The target is an EthD domain-containing protein from an Acidimicrobiaceae bacterium.

Target sequence: MLELVGFGSDSAATHEVATRLGGMAYANHPTERDERPYSAMIRVATDNVEAVRSVSDVGMYVCFSRVIKAPVTEPTAERSIATFGLVRNPAMTHRQCDDHWRDTHGPLALRMHLAMCDYSQLAVVDTIHGQVLDGIAMCAFSTRSDLSEKFFNDDDAKRAIIKDVNTFSDAAGSPPRVVLQQLI

Starting minibinder sequence: SEDEYEKVKVASLEDLYNEIKKVLAGLKFKLYISEKDGKYIIEMENVDTGKKLTAEVEFGDDYAKVRYVVE

Structure prediction before any mutation:
């Protein structure tokens, strides 16, 4: 379904706004370094654009979410979410990038990231402000250690994922990974 | 193509439209609804930017199968 997605620098304010609007809020994982592109993320279905904007100083997007792998159990505080911004391969249109990401990369990711317990693709419909993105990937693991040590099944899985990512994305132009914890 | 659809718990086109409007009503999107080949087509366009999203919808008993396509 459609969502507003915001990235900002104030996790307490983000938590408060998400609570008030019935959305989700995320903060940087405690192990993240201080020089991250953002420190908070909100996801919410609301018509209150200005409330979301007030906590989205880094960027704000209209997205629709695809749940590629649903969580089996309730999230715990130990869940760690590798979050990636996607900028399309400049040789592709936005639609071509999204079609490949959904139809080719999605199934591949399910095979190559077996330790990943929750996977969502946030397809960007519109960049309200911030860096123009084509998508936002949210790859959750049960623990931070699982994320660090088991992101890929093995070296062959890593090579397969990187090869496919290079076909539809501009890896150099895409923002760096940020590891998040879900607040609500 | 069945694998490309998302199931949404709604009983009608009106209910699905209201779910979509939760977000788009705060933004400058126009929505156009049509029917083609037994499916509903919801076209969503931001009037300021021209960005487009299309939803192809088929109803079951208490759900809609929805396939989104971005521009």
């Amino acid at each position: 379904m459609l969502e507003l997605v915001g990235f900002g620098s104030d996790s307490a304010a983000t938590h408060e706004v998400a609570t008030r609007l019935g959305g989700m809020a995320y903060a940087n994982h405690p192990t993240e370094r201080d020089e991250r592109p953002y420190s908070a993320m909100i996801r919410v279905a609301t018509d209150n654009v200005e409330a979301v904007r007030s906590v989205s100083d880094v960027g704000m997007y209209v997205c629709f979410s695809r749940v590629i792998k649903a969580p089996v159990t309730e999230p715990t505080a130990e869940r760690s979410i590798a979050t990636f911004g996607l900028v399309r391969n400049p040789a592709m249109t936005h639609r071509q990038c999204d079609d490949h990401w959904r139809d080719t990369h999605g199934p591949l990711a399910l095979r190559m990231h077996l330790a990943m317990c929750d996977y969502s693709q946030l397809a960007v419909v519109d960049t309200i402000h911030g860096q123009v993105l084509d998508g936002i990937a949210m790859c959750a693991f049960s623990t931070r250690s699982d994320l660090s040590e088991k992101f890929f099944n093995d070296d062959d899985a890593k090579r397969a994922i990187i090869k496919d990512v290079n076909t539809f994305s501009d890896a150099a132009g895409s923002p760096p990974r940020v590891v998040l914890q879900q607040l609500i | 193509s069945e694998d490309e659809y998302e199931k949404v718990k709604v009983a009608s086109l009106e209910d699905l439209y209201n779910e979509i409007k939760k977000v788009l009503a705060g933004l400058k999107f126009k929505l156009y609804i049509s029917e083609k080949d037994g499916k509903y087509i919801i076209e969503m366009e931001n009037v300021d930017t021209g960005k487009k999203l299309t939803a192809e919808v088929e109803f079951g008993d208490d759900y809609a199968k929805v396939r989104y396509v971005v521009e």

All structures and effects on binding described here are computed, not measured.

## Step 1: position 27

If built, would the L27F variant be expected to outbind the starting design?

Result: Probably not; it would fall short. The binder's loop residue Leu27 rests against target Val49 and Val62. With phenylalanine, no reliable pose emerges, so the ring may be too bulky for this patch. The starting sequence remains the working design.

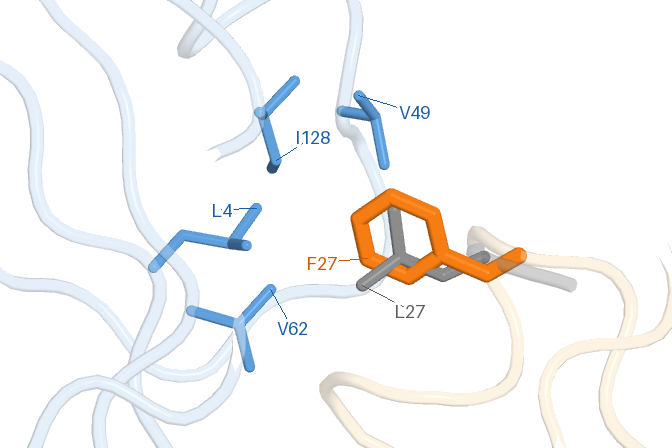
L27F near target Val49 and Val62, with the old side chain gray, the new one orange and target residues blue. Here and below, any dashes link polar atoms that lie close in one sampled model; only those that persist from model to model count as bonds in the text.

## Step 2: positions 13, 27 and 70

True or false: L13F+L27F+V70I is predicted to bind less well than the working design.

Result: True, far less well, and its pose is uncertain. Binder Leu13 has no steady target contact, while Val70 meets target Phe64, His94 and Asp98. L27F already hurts alone; the other substitutions cannot be judged separately.

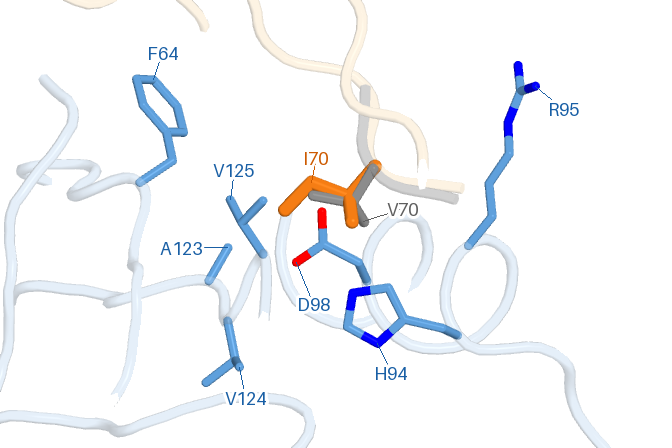
V70I near target Phe64, His94 and Asp98.

## Step 3: positions 23 and 53

What is the predicted binding outcome of V23L+L53H?

Result: A large reduction, with no dependable pose. The binder's helical Val23 nestles against target Leu2, Glu3, Leu4 and Ala45, and its strand residue Leu53 against Leu2, Phe64 and Val125. Leucine may crowd the first site, or polar histidine may suit the greasy second one poorly.

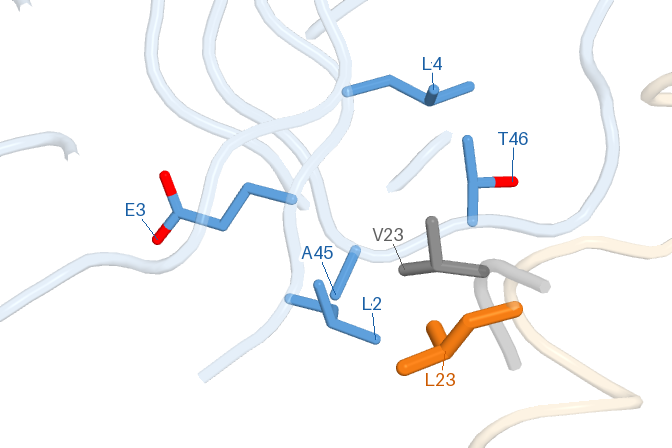
V23L beside target Leu2, Glu3, Leu4 and Ala45.

## Step 4: position 19

Say whether E19M hurts or helps predicted binding.

Result: Hurts. Glu19, on the binder's helix, only grazes target Met1. Methionine seems a reasonable neighbour, yet the variant cannot be placed confidently, and the contacts do not explain why.

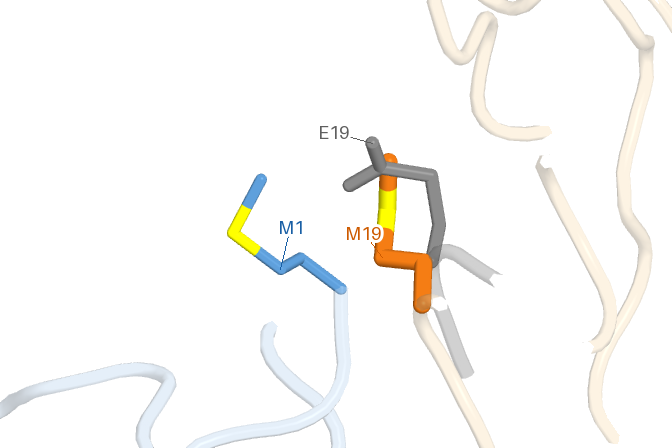
E19M beside target Met1.

## Step 5: positions 4, 25 and 71

Is E4D+A25S+E71V expected to increase affinity?

Result: No; essentially no change is expected. Binder Asp4, like Glu4, leaves a negative charge near target Asp103. Ser25 brushes target Asp47 as alanine does, and Val71 loses glutamate's faint contact with target His94 and Arg95. Binder Tyr68 gains packing on target Met1 and Leu2, but the working design stays unchanged.

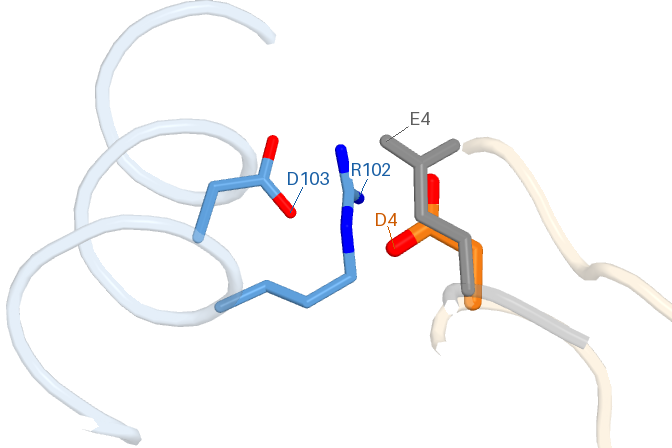
E4D near target Arg102 and Asp103.

## Step 6: positions 20, 23 and 26

After I20R+V23N+G26E, does predicted binding go down?

Result: Yes, steeply, and the pose becomes unreliable. Binder Ile20 lies at the edge of target Leu2, and Gly26 skims Asp47 and Val49. Asparagine puts a polar group in Val23's largely hydrophobic site, and Glu26 could repel Asp47, though no single cause is isolated.

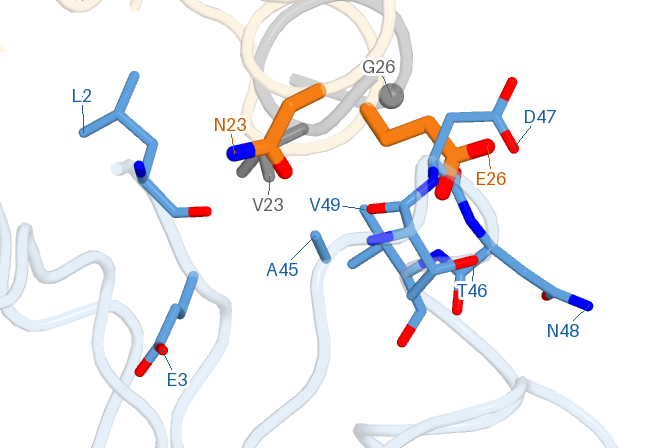
V23N and G26E, laid onto the earlier design's pose, near target Leu2, Ala45 and Asp47.

## Step 7: positions 58, 67 and 69

Would E58I+R67F+V69E be expected to beat the working design?

Result: Most likely, yes. On the binder's last strand, Arg67 sits near the like-charged target Arg102, whereas Phe67 packs against it. Glu69 turns valine's packing on target Arg95 into a salt bridge, despite nearby Asp99. Position 58 makes no steady contact either way, and binder Leu53 loses target Leu2. Better charge matching plausibly explains the gain, and all three substitutions carry forward.

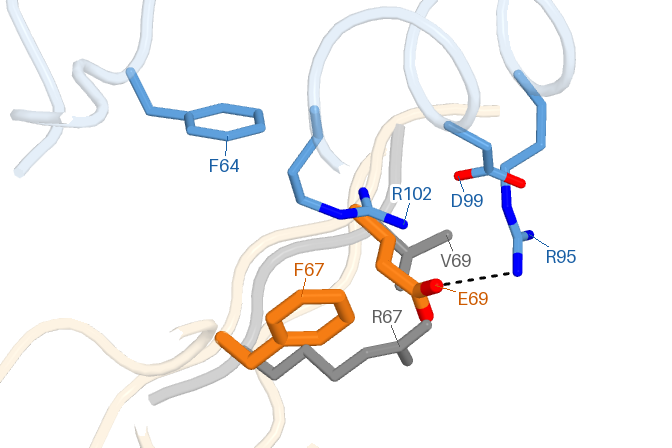
V69E and R67F near target Arg95, Asp99 and Arg102.

## Step 8: positions 68 and 70

True or false: Y68M+V70I lowers predicted affinity.

Result: False; it rises. Binder Met68 keeps tyrosine's contact with target Phe64 but loses Leu2. Ile70 keeps target His94 and trades Phe64 and Asp98 for Ala123 and Val125. Meanwhile, binder Glu6 shifts from target Met1 to Phe64, Arg66 and the Val67 backbone, and binder Phe29 leaves Val125. The pair may fit this hydrophobic surface better, and both join the working design.

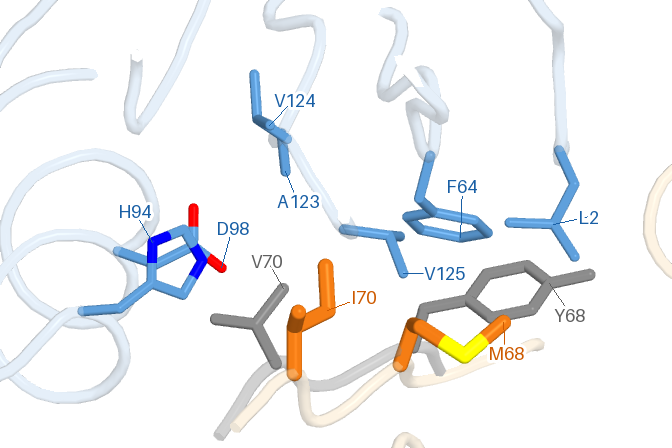
V70I and Y68M near target Phe64, His94 and Val125.

## Step 9: positions 6 and 53

What does E6L+L53M do to modelled binding?

Result: It causes a large reduction, leaving the pose in doubt. Leucine's side chain cannot reproduce binder Glu6's hydrogen bond to the target's Val67 backbone, and flexible methionine may fit target Val125 less well than Leu53 does. Either could be responsible.

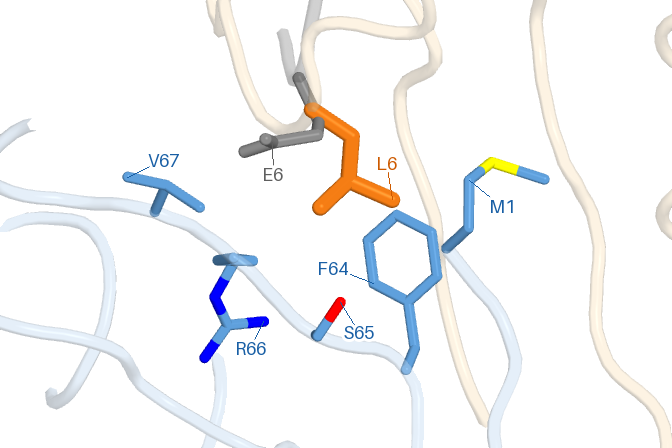
E6L, laid onto the earlier design's pose, near target Phe64, Arg66 and Val67.

## Step 10: position 71

Does E71V hurt or help predicted binding?

Result: Helps, and it is kept. The binder's terminal residue merely exchanges a slight touch on target His94 for one on Arg95. Elsewhere, binder Glu6 swings back to hydrogen-bond with the target's Met1 backbone, Lys22 bonds to the Ala45 backbone, and Phe29 regains Val125. The benefit may be indirect and depend on context, since step 5 includes this substitution without a gain.

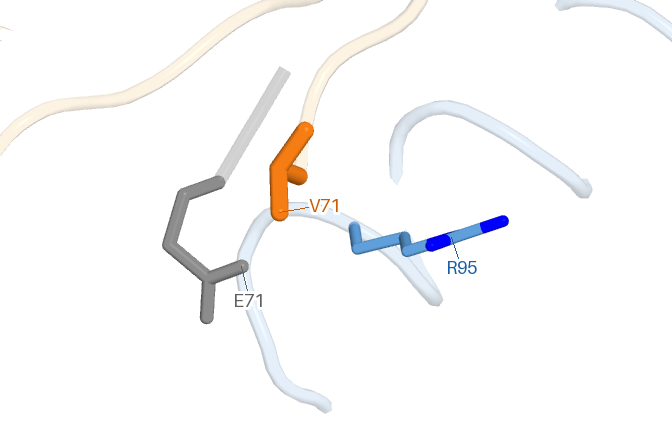
E71V beside target Arg95.

## Step 11: positions 26, 53 and 68

Is G26Y+L53F+M68I expected to raise affinity?

Result: No; a large decrease is expected, with no trustworthy pose. Binder Leu53 and Met68 both lean on target Phe64, and Met68 now also reaches Met1 and Leu2. A ring and a branched side chain may crowd this cluster, while tyrosine may strain the loop at Gly26.

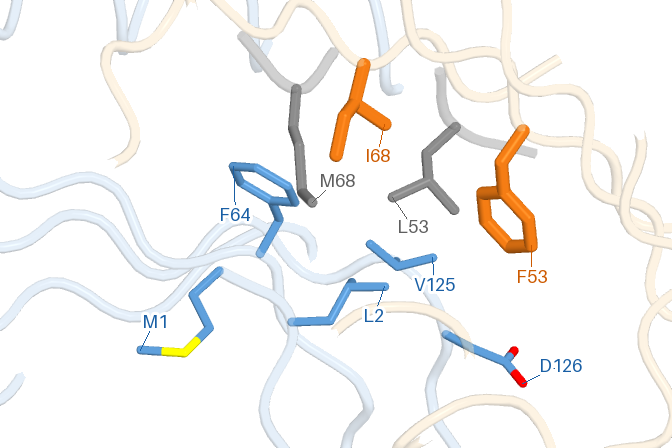
M68I and L53F near target Leu2, Phe64 and Val125.

## Step 12: position 67

Does predicted binding drop after F67Y?

Result: Yes, sharply. Binder Tyr67 still packs against target Arg102 and even adds a hydrogen bond to it, so the contacts do not explain the loss. An extra bond need not improve a design.

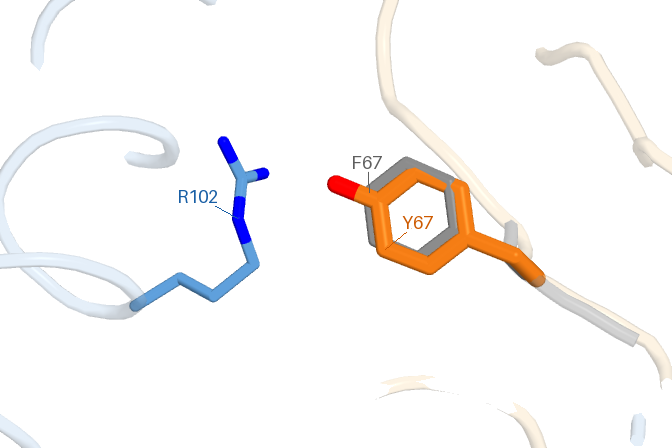
F67Y beside target Arg102.

## Step 13: positions 24 and 71

If built, would L24F+V71I be expected to outbind the working design?

Result: Probably not; it would fall far short, and its placement is uncertain. The binder's helical Leu24 sits against target Leu2, while Val71 hardly reaches Arg95. Crowding by Phe24 is plausible, though it is not tested alone.

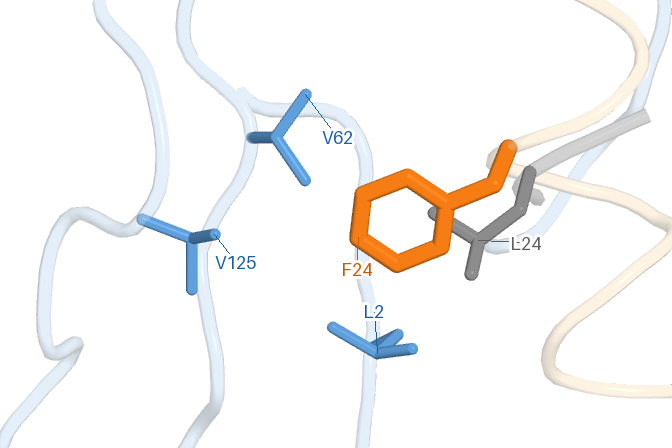
L24F near target Leu2, Val62 and Val125.

## Step 14: positions 34 and 53

True or false: S34T+L53A weakens predicted binding.

Result: True, greatly. Binder position 34 has no steady contact before or after. Ala53 retains target Val125 but loses Phe64, suggesting it is too short. Binder Glu19 gains packing on target Met1, but Glu6 loses its bond there, and binder Thr49 and Lys51 let go of target Asp126.

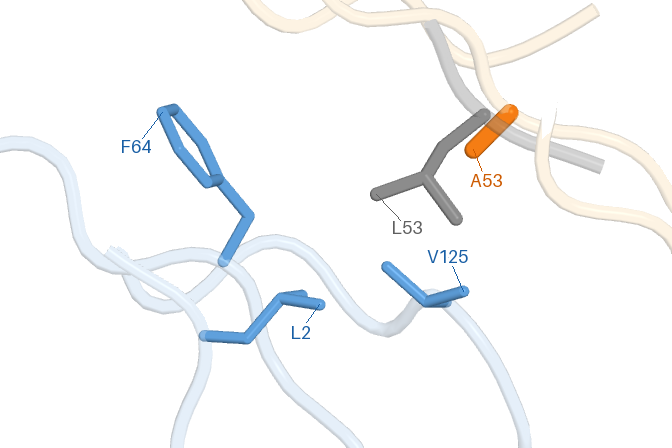
L53A near target Phe64 and Val125.

## Step 15: positions 19, 23 and 26

What binding outcome is predicted for E19W+V23M+G26N?

Result: A large reduction, without a credible pose. All three binder side chains grow, along the stretch facing target Met1 to Leu4 and Ala45 to Val49. Every variant replacing Val23 or Gly26 fares badly, hinting at limited room, although each carries other substitutions.

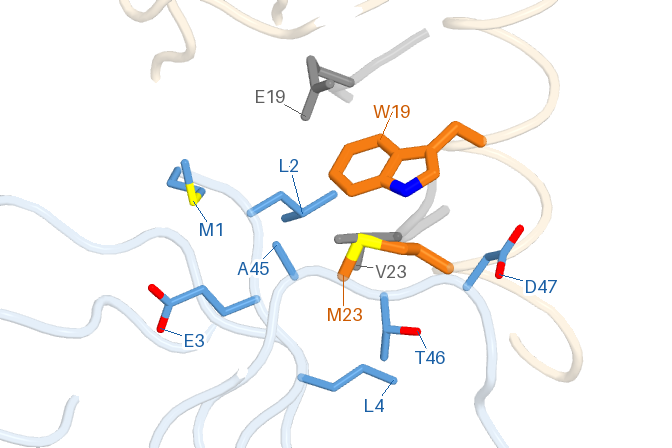
V23M and E19W near target Met1, Leu2 and Ala45.

## Step 16: positions 19, 25 and 49

Say whether E19M+A25S+T49S hurts or helps modelled binding.

Result: Helps, and all three are kept. Binder Met19 packs against target Met1, which glutamate only grazes. Ser25 still brushes target Asp47, Ser49 preserves threonine's hydrogen bond to target Asp126, and binder Lys22 loses its bond to Ala45. The new packing may contribute, but E19M alone hurts in step 4, so any benefit appears to depend on the surrounding sequence.

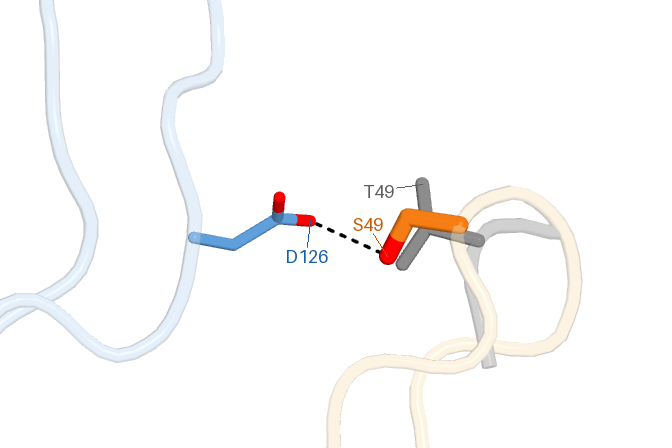
T49S beside target Asp126.

## What the predictions favor

The best design comes from step 16, with a confidently modelled interface and far better predicted binding than the start.

Final sequence: SEDEYEKVKVASLEDLYNMIKKVLSGLKFKLYISEKDGKYIIEMENVDSGKKLTAEVIFGDDYAKVFMEIV

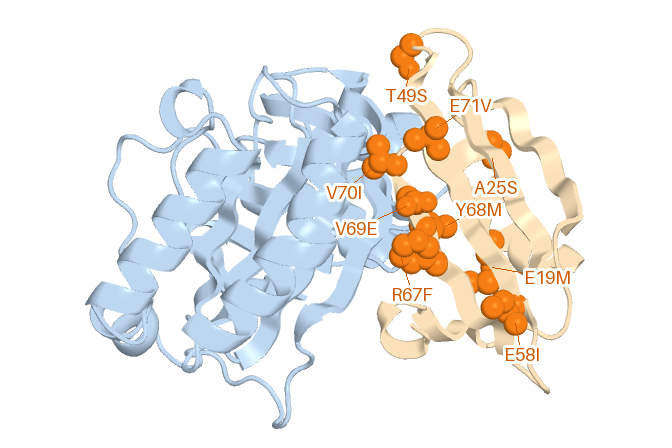
The final complex, with the target pale blue, the binder pale orange and side chains that differ from the start as orange spheres.

The predictions favor moderately sized hydrophobic side chains at the centre: binder Val23, Leu24 and Leu27 against target Leu2, Leu4, Ala45, Val49 and Val62, and binder Leu53, Met68 and Ile70 around target Phe64 and Val125. Target Met1 accepts further packing from binder Val8, Leu16 and, in this context, Met19.

Around that centre, they favor binder Phe67 against target Arg102, Glu69 forming salt bridges with Arg95 and Arg102, and valine at the binder's end. Polar binder residues supply hydrogen bonds: Glu6 to the target's Met1 backbone, and Asn46 and Ser49 to target Asp126.

They disfavor phenylalanine at binder position 27 and tyrosine at 67, each tested alone. Evidence from combined substitutions also argues against replacing binder Glu6, Val23, Leu24, Gly26 or Leu53.